User: The target is a HEPN domain-containing protein.

Target sequence: MPNPNQYKKISDRYLNASDLLVDDVHEAAGFSLYHAFESMGAAWIRTNARVVPHRHESKINMFVSLTRETGHRTGIGLVGILLNSLRNKMLYPIPEIPSGFSIPHIKFSVSEIKNLSRRVKGILNIIRPLI

Starting binder: NEIIEEIKENLEEIGELIKELAKAMKEAVEAVSSGSSSSSSVSEKELKELSKELVEVMKEFDEQLAGANSLSDIYDAVQLLIKSLKFFISVLQ

Computed backbone of the complex, before any changes:
């Protein structure tokens, strides 16, 4: 099984990738934020001596469930819920009502992704020192 | 329209979740006030954090509705609120 530091390094790499992309390819920056959060979540799961779930949503839900002692579980959980709702919308065509599809580039703005970045970085800054 | 019916149903669910959350919060406040020694109950600090985050969730919901450009935007905002309210209830058990 990978150790916590391996997941932490992946998380830091994807956080940096988001910063590099946000002004040019903001939807890819958004997915990089999701993966940075998920990878730090995996690092936390391993720090707590648990097996990392295979499925993306289960991984994030387990991460959140293990953050009670930080005093920030509610805030971490809300970011997790938001990111779980956004993941596929940053990757795939998005069904529109009443008909047709949008794409991630159009669905999201740069400012929305920058706000998401601020929120994700806030959580990661709480968790990273505790690993 | 099928999505309008789904939004109406989701709004009704939000109403029920708010009632359930209010009950759970009242019980948590009473437990903290009584000095309960239950190790599984939320702490006063956790209850304060949850109350703050609930206000922020409602502000974000209001902003998402105000900025909505489509029924899809409204549906997404409503779904996010439902998931957030269910999470708050789960924290309070």
């Amino acid at each position: 099984m990978p150790n916590p530091n391996q997941y932490k390094k992946i998380s830091d790499r994807y956080l940096n990738a988001s910063d590099l992309l946000v002004d040019d390819v903001h939807e890819a920056a958004g997915f990089s934020l999701y993966h940075a959060f998920e990878s730090m979540g995996a690092a936390w799961i391993r720090t707590n001596a648990r097996v990392v779930p295979h499925r993306h949503e289960s991984k994030i839900n387990m991460f959140v469930s293990l953050t009670r002692e930080t005093g920030h579980r509610t805030g971490i959980g809300l970011v997790g819920i938001l990111l779980n709702s956004l993941r596929n919308k940053m990757l795939y065509p998005i069904p529109e009502i009443p008909s047709g599809f949008s794409i991630p580039h159009i669905k999201f703005s740069v400012s929305e992704i920058k706000n998401l970045s601020r929120r994700v970085k806030g959580i990661l800054n709480i968790i990273r020192p505790l690993i | 329209n099928e999505i309008i019916e789904e939004i109406k149903e989701n709004l009704e669910e939000i109403g029920e979740l708010i009632k359930e959350l209010a009950k759970a919060m009242k019980e948590a406040v009473e437990a903290v006030s009584s000095g309960s020694s239950s190790s599984s109950s939320v702490s006063e600090k956790e209850l304060k954090e949850l109350s703050k985050e609930l206000v922020e969730v409602m502000k974000e919901f209001d902003e998402q509705l105000a900025g909505a450009n489509s029924l899809s935007d409204i549906y997404d905002a409503v779904q996010l609120l439902i998931k957030s309210l269910k999470f708050f209830i789960s924290v309070l058990q």

Advisor: All structures and binding effects discussed here are computed, and none is measured.

User: The first mutant is D73V, in the binder's third helix, where D73 forms a salt bridge with target K107. Is it worth pursuing for binding?

Advisor: Yes, it is predicted to bind better and becomes the baseline. V73 makes no steady contact, but elsewhere binder E46 pairs with target R73, L50 packs against target T74, and S72 hydrogen-bonds to target E96. The gain may come from these indirect adjustments.

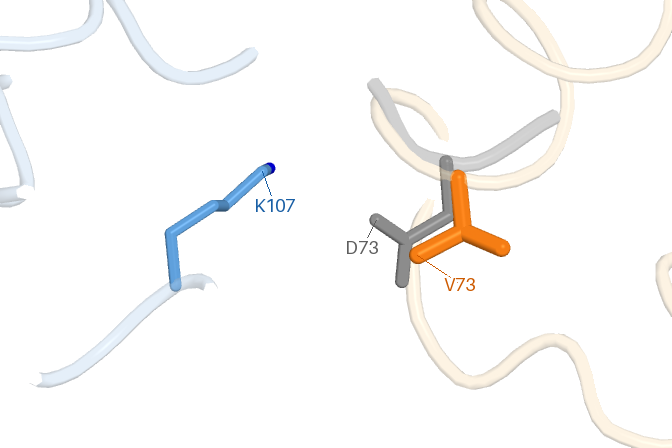
D73V near target K107, with the old side chain gray, the new one orange and target residues blue. Dashes in these pictures mark polar contacts in a single prediction; the description keeps to bonds found in a majority of the models.

User: E46, in the second helix, pairs with target R68 and R73. F87, in the third, packs against target V64, T74, G77 and I81. Is E46S with F87V an upgrade?

Advisor: No, a large predicted downgrade. The binder has no reliable modelled placement. Losing the charge, the aromatic ring or both could be responsible.

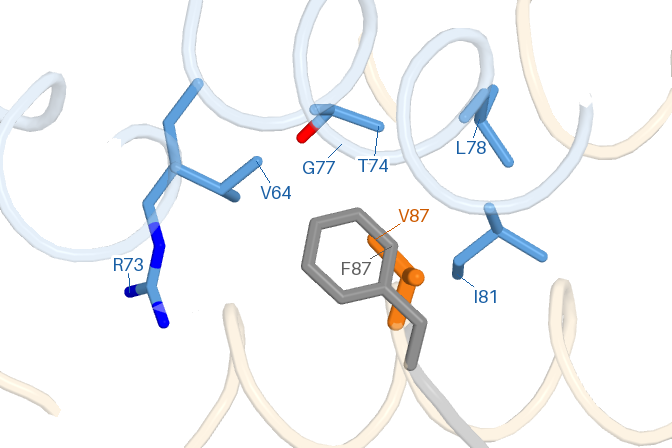
F87V with target V64, T74, G77 and I81.

User: F87E replaces that same ring alone. Summarise the binding consequence.

Advisor: Sharply reduced predicted binding, again without a trustworthy bound structure. A carboxylate is probably a poor fit for this largely nonpolar patch, since burying charge means giving up water.

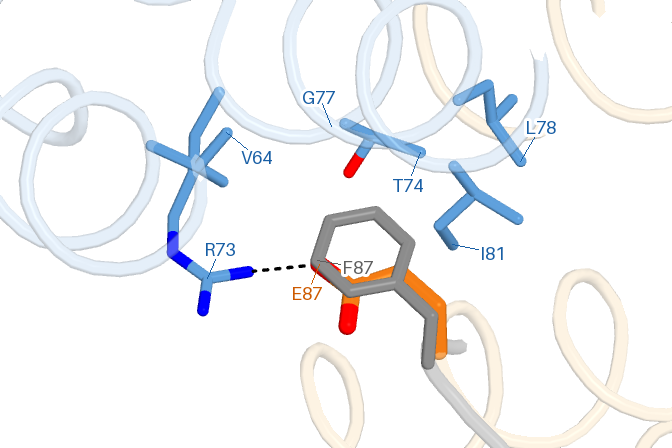
F87E with target V64, T74, G77 and I81.

User: E60, in the second helix, forms a salt bridge with target R119. Is E60R a neutral change?

Advisor: No, it is predicted to be detrimental. R60 lies close to target R119, so repulsion likely replaces attraction. Binder S72 also loses its hydrogen bond to target E96.

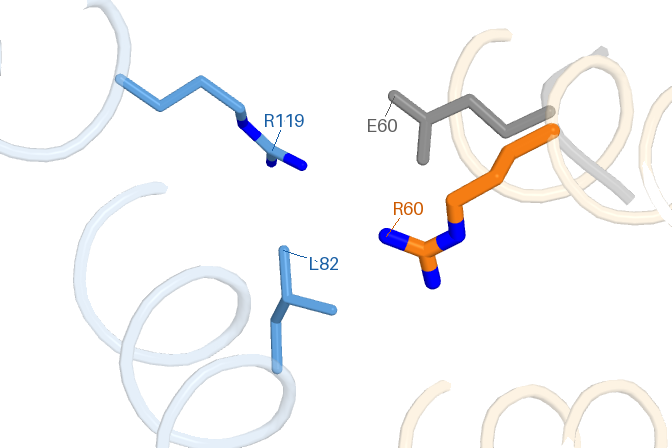
E60R near target L82 and R119.

User: Binder loop residue S41 hydrogen-bonds through its backbone to target R68. Does S41N improve binding?

Advisor: No, it is roughly neutral in the prediction. N41 keeps the bond, which plausibly depends little on the side chain, although binder E46 loses its pairing with target R73.

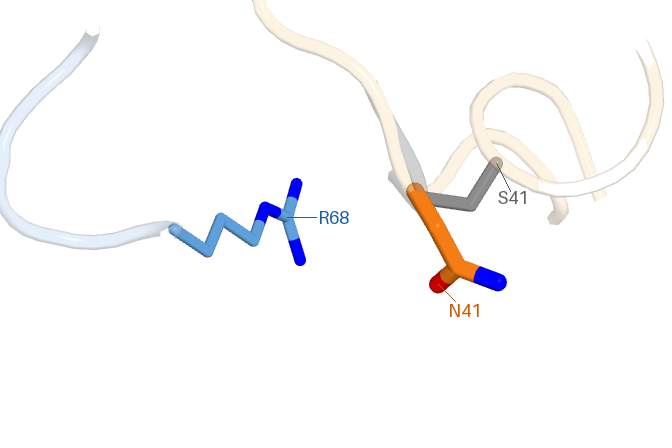
S41N beside target R68.

User: Its neighbour S40 only grazes target R68. Is S40G worth pursuing?

Advisor: Not for binding, which is predicted to be about unchanged. G40 grazes the same arginine, so the serine probably contributes little. The bridge from binder E46 to target R73 again disappears at no evident cost.

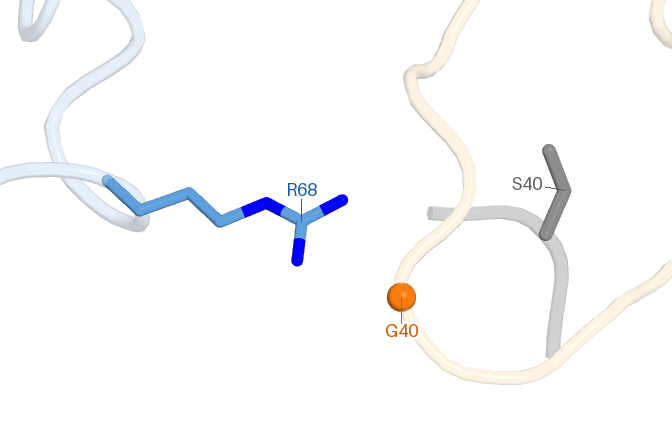
S40G near target R68, with the old binder laid onto the new pose.

User: L71 and Y75, in the third helix, both rest against I97 in a target loop. Is L71M with Y75L an upgrade?

Advisor: No, a predicted downgrade. Neither new residue holds a steady contact. Binder S72 now packs on target I97 and K83 on target I81, but the contacts gained with D73V vanish. Poorer nonpolar coverage of I97 may explain it, though neither replacement can be singled out.

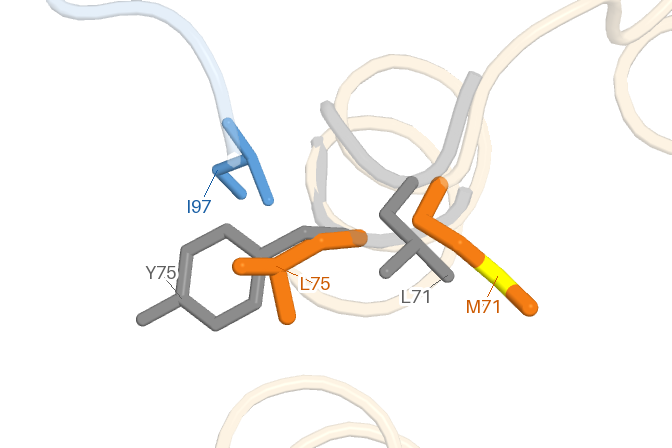
L71M and Y75L near target I97.

User: S84, in the third helix, lightly brushes target L78 and I81. What does S84Q do to binding?

Advisor: Predicted binding is essentially unaltered. The longer Q84 packs against target L78, while binder E53 loses its packing on target G75, perhaps an even trade.

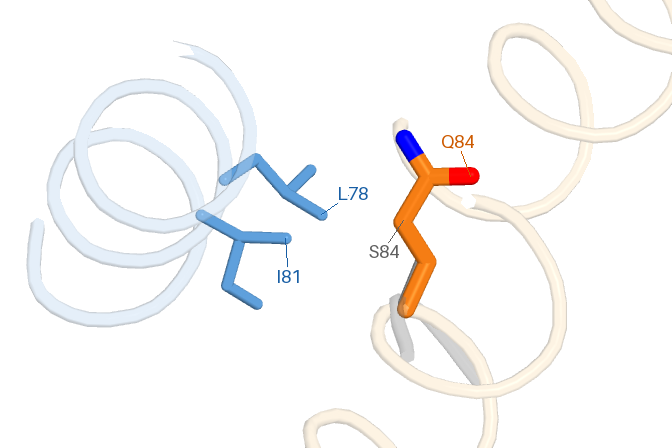
S84Q with target L78 and I81.

User: E49, in the second helix, lies against target H72 and T74 and hydrogen-bonds to the backbone of G75. Is E49Y neutral?

Advisor: No, the prediction is detrimental. Y49 keeps only the packing on target T74, and binder E46 loses both salt bridges. The bulky ring may unsettle this polar network.

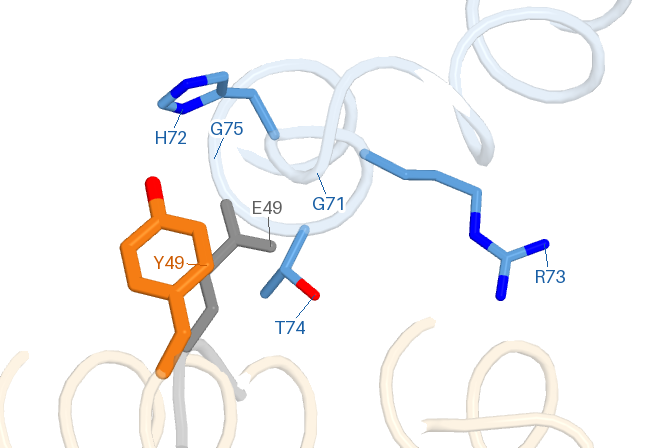
E49Y beside target G71 through G75.

User: E46 packs against target R68 and pairs with both it and R73. Does E46R improve binding?

Advisor: No, it makes predicted binding much worse. R46 merely grazes target T74, and binder E49 loses its grip on target H72, T74 and G75. The target's arginines probably repel the new positive charge, disrupting the neighbouring contacts too.

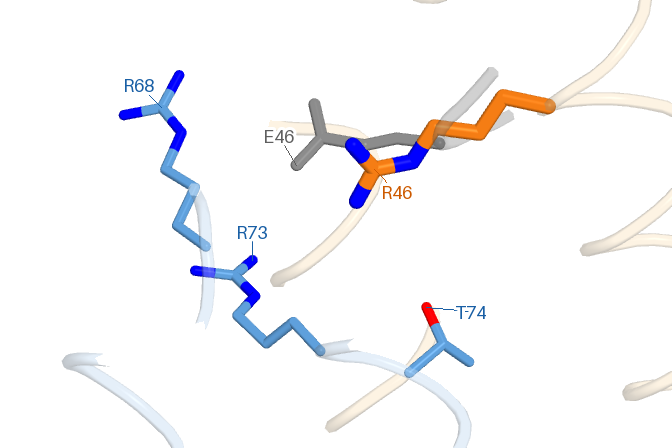
E46R with target R68, R73 and T74.

User: E49 contacts target H72, T74 and G75, while E53, a helical turn along, packs on target T74, G75 and L78. Is E49N with E53D worth pursuing?

Advisor: Not for binding; the prediction is about the same. N49 hydrogen-bonds to the backbone of target G71. D53 bonds to target T74 and the G75 backbone while still packing on L78. The shorter pair seems to rebuild a comparable network.

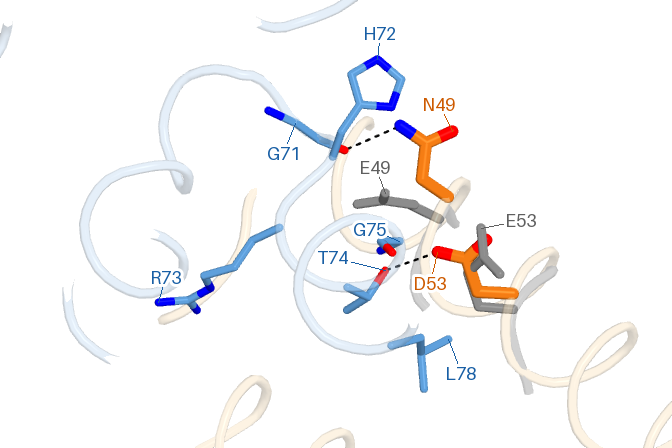
E49N and E53D with target G71 through G75 and L78.

User: E60 pairs with target R119, and F88, in the third helix, packs against target T74 and L78. Is E60Y with F88Y an upgrade?

Advisor: No, a steep predicted downgrade. Y60 has no steady partner, and Y88 hardly reaches target T74 and L78. The lost salt bridge and an added hydroxyl in a packed site could each contribute.

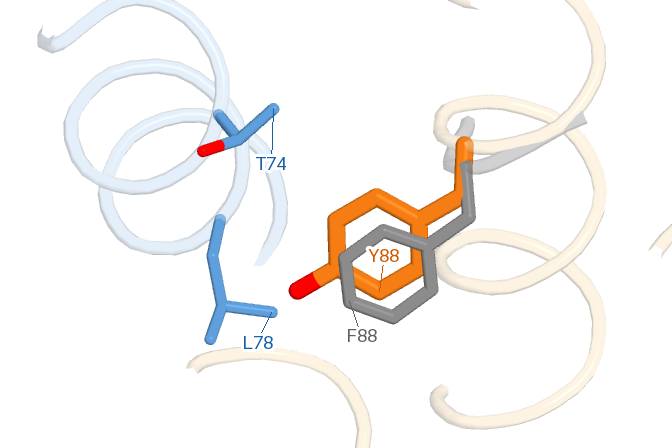
F88Y with target T74 and L78.

User: V42, in the binder's loop, skims target R68, and K45, in the second helix, skims target G71. Summarise the consequence of V42P with K45R.

Advisor: Little change in predicted binding. P42 still skims target R68, R45 brushes target T70, G71 and H72, and binder S39 gains a backbone hydrogen bond to R68. Both positions appear peripheral.

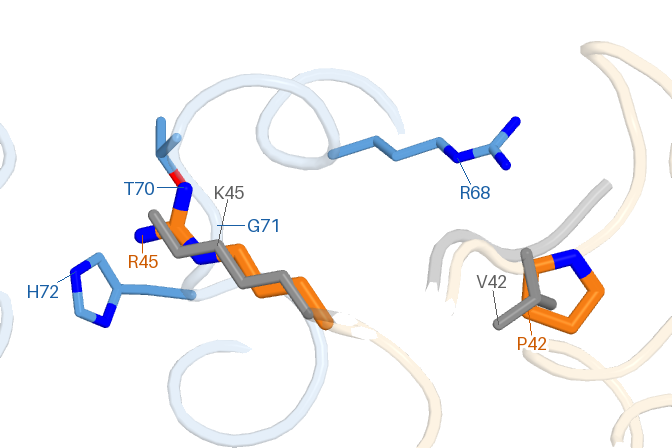
V42P and K45R near target R68, T70, G71 and H72.

User: The baseline's V73 has no steady contact, and its F88 packs on target T74 and L78. Is V73D with F88M a neutral change?

Advisor: No, it is predicted to be beneficial, and both replacements enter the baseline. D73 regains the salt bridge to target K107, and M88 packs on target L78. Since D73 is the original residue, this mutant differs from the start only by F88M. Flexible methionine may fit against the leucine more easily than a rigid ring, letting the helix settle.

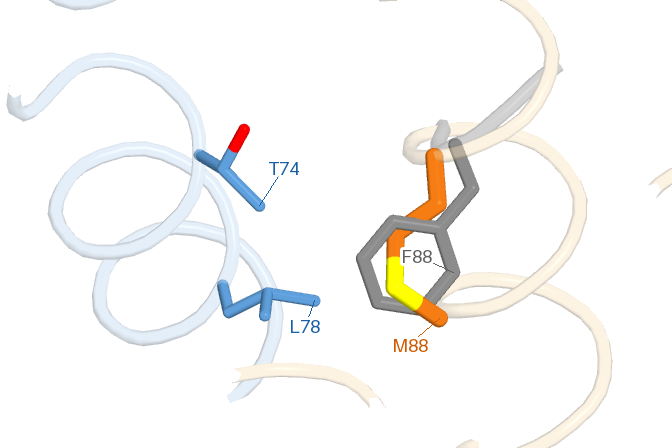
F88M with target T74 and L78.

User: In this baseline, E46 pairs with target R68, and F87 covers target V64, R73, T74, G77, L78 and I81. Does E46D with F87E improve binding?

Advisor: No, predicted binding is far worse, and no convincing complex forms. F87E is very damaging alone in the earlier baseline, so it could account for this. The effect of the shorter acid at 46 stays unknown.

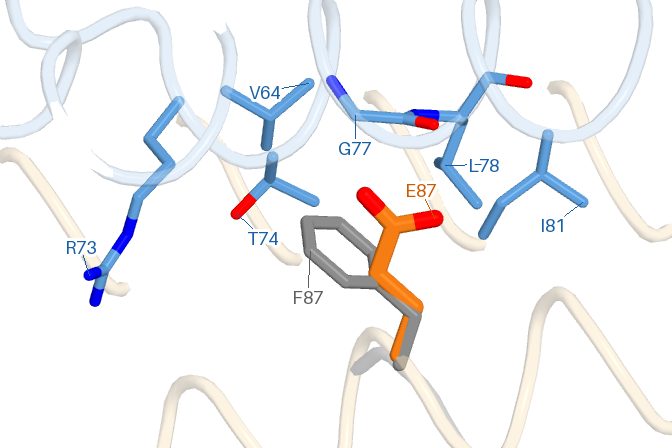
F87E near target V64, T74, L78 and I81, with the mutant laid onto the earlier design's pose.

User: E49 packs on target H72 and T74 and bonds to the T74 and G75 backbone. Binder S72, in the third helix, packs on target I97 and bonds to its backbone. Is E49S with S72F worth pursuing?

Advisor: No, it is expected to bind worse. F72 spreads over target P95, E96 and I97 but lacks the hydrogen bond. S49 has no steady contact, and binder E46 loses target R68. The added packing apparently fails to repay the polar losses.

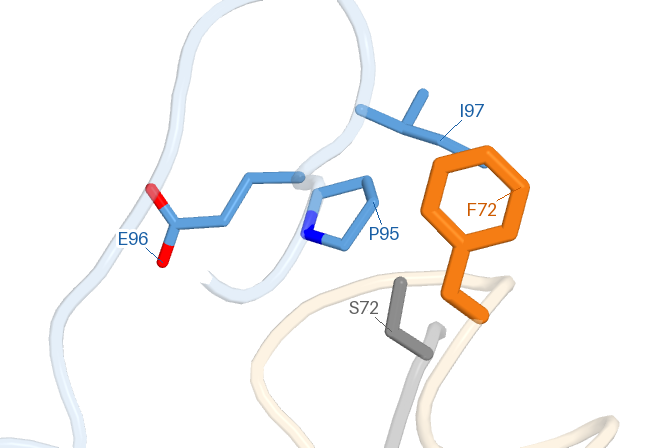
S72F with target P95, E96 and I97.

User: Loop residue S40 now has no steady contact, and K83, in the third helix, just brushes target I81. Is S40D with K83Y an upgrade?

Advisor: No, more of a predicted sidegrade. D40 makes a backbone hydrogen bond to target R68, while Y83 still only brushes target I81. These edge positions probably have little influence.

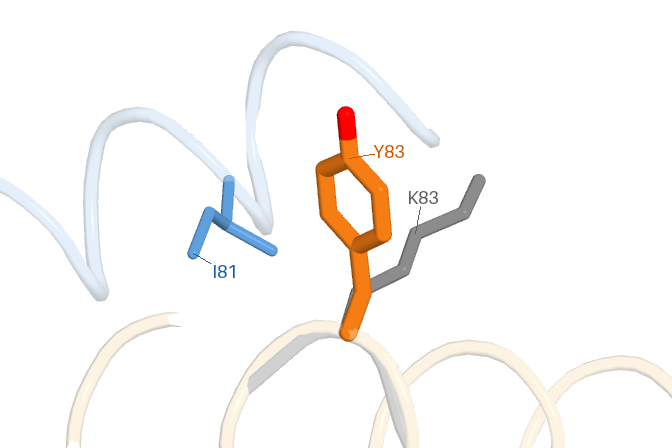
K83Y beside target I81.

User: E46 and E60 form salt bridges with target R68 and R119, respectively. What is the binding consequence of E46L with E60S?

Advisor: Reduced predicted binding. L46 only grazes target T74, S60 has no steady partner, and binder S41 loses its bond to target R68. Uncharged side chains presumably cannot replace the attraction to these arginines, though each replacement's share is unclear.

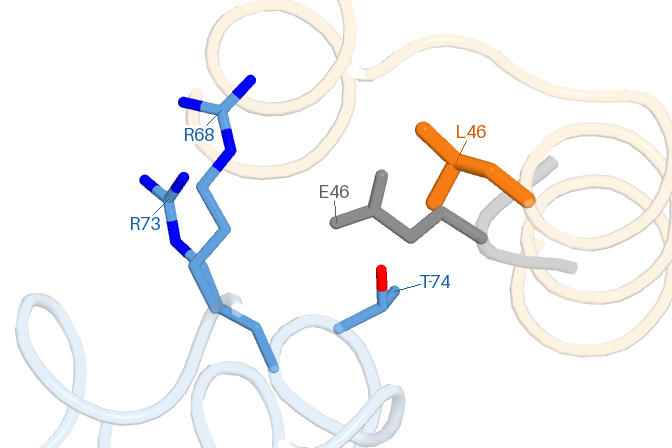
E46L with target R68, R73 and T74.

User: E53 packs on target T74, G75 and L78, and V57, also in the second helix, packs on L78. Is E53Q with V57K neutral?

Advisor: No, it is predicted to be severely detrimental, with no dependable binding arrangement. Lysine may be unwelcome against target L78, and the pair makes the helix more positive opposite an arginine-rich surface. Either replacement could be responsible.

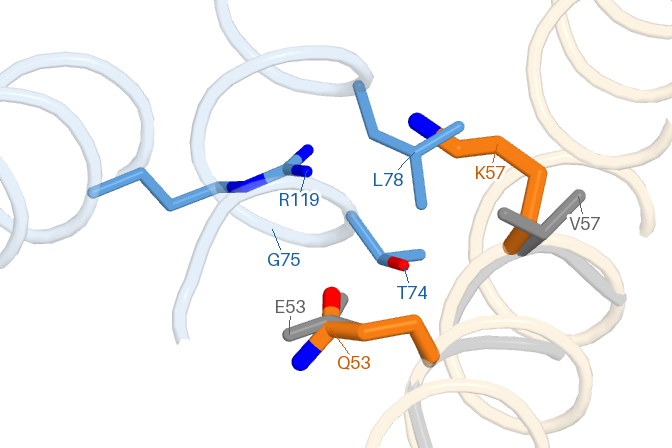
E53Q and V57K near target T74, G75, L78 and R119, with the mutant laid onto the earlier design's pose.

User: Which design is best overall?

Advisor: The starting binder with F88M alone. It is predicted to bind far better than the start, with a confidently modelled interface.

Final binder: NEIIEEIKENLEEIGELIKELAKAMKEAVEAVSSGSSSSSSVSEKELKELSKELVEVMKEFDEQLAGANSLSDIYDAVQLLIKSLKFMISVLQ

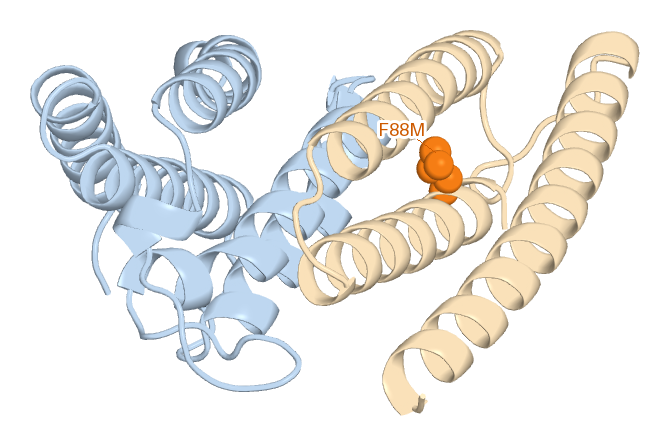
The final complex, with the target pale blue, the binder pale orange and the side chain that differs from the start as orange spheres.

User: What does this target want from a binder?

Advisor: The predictions favor a nonpolar centre flanked by acids. Binder F87 covers the patch around target V64, G77 and I81, and keeping that ring looks important. V57, L80 and M88 extend the packing over target L78, I81 and L82, with methionine preferred to phenylalanine at 88.

Around that centre, they favor binder E46 facing target R68 and E60 facing target R119. Binder positions 49 and 53 suit polar side chains that pack and hydrogen-bond along target G71 to G75, either two glutamates or asparagine with aspartate. Binder D76 and D73 pair with target K89 and K107, although the latter bridge appears dispensable. Contact with target I97 seems worth preserving, while binder positions 40 to 42, 45, 83 and 84 tolerate the replacements tried.

The predictions argue against positive charge at binder 46 or 60, an acid at 87 and tyrosine at 49. Lysine at 57 and tyrosine at 88 are also suspect, though each appears only alongside another replacement.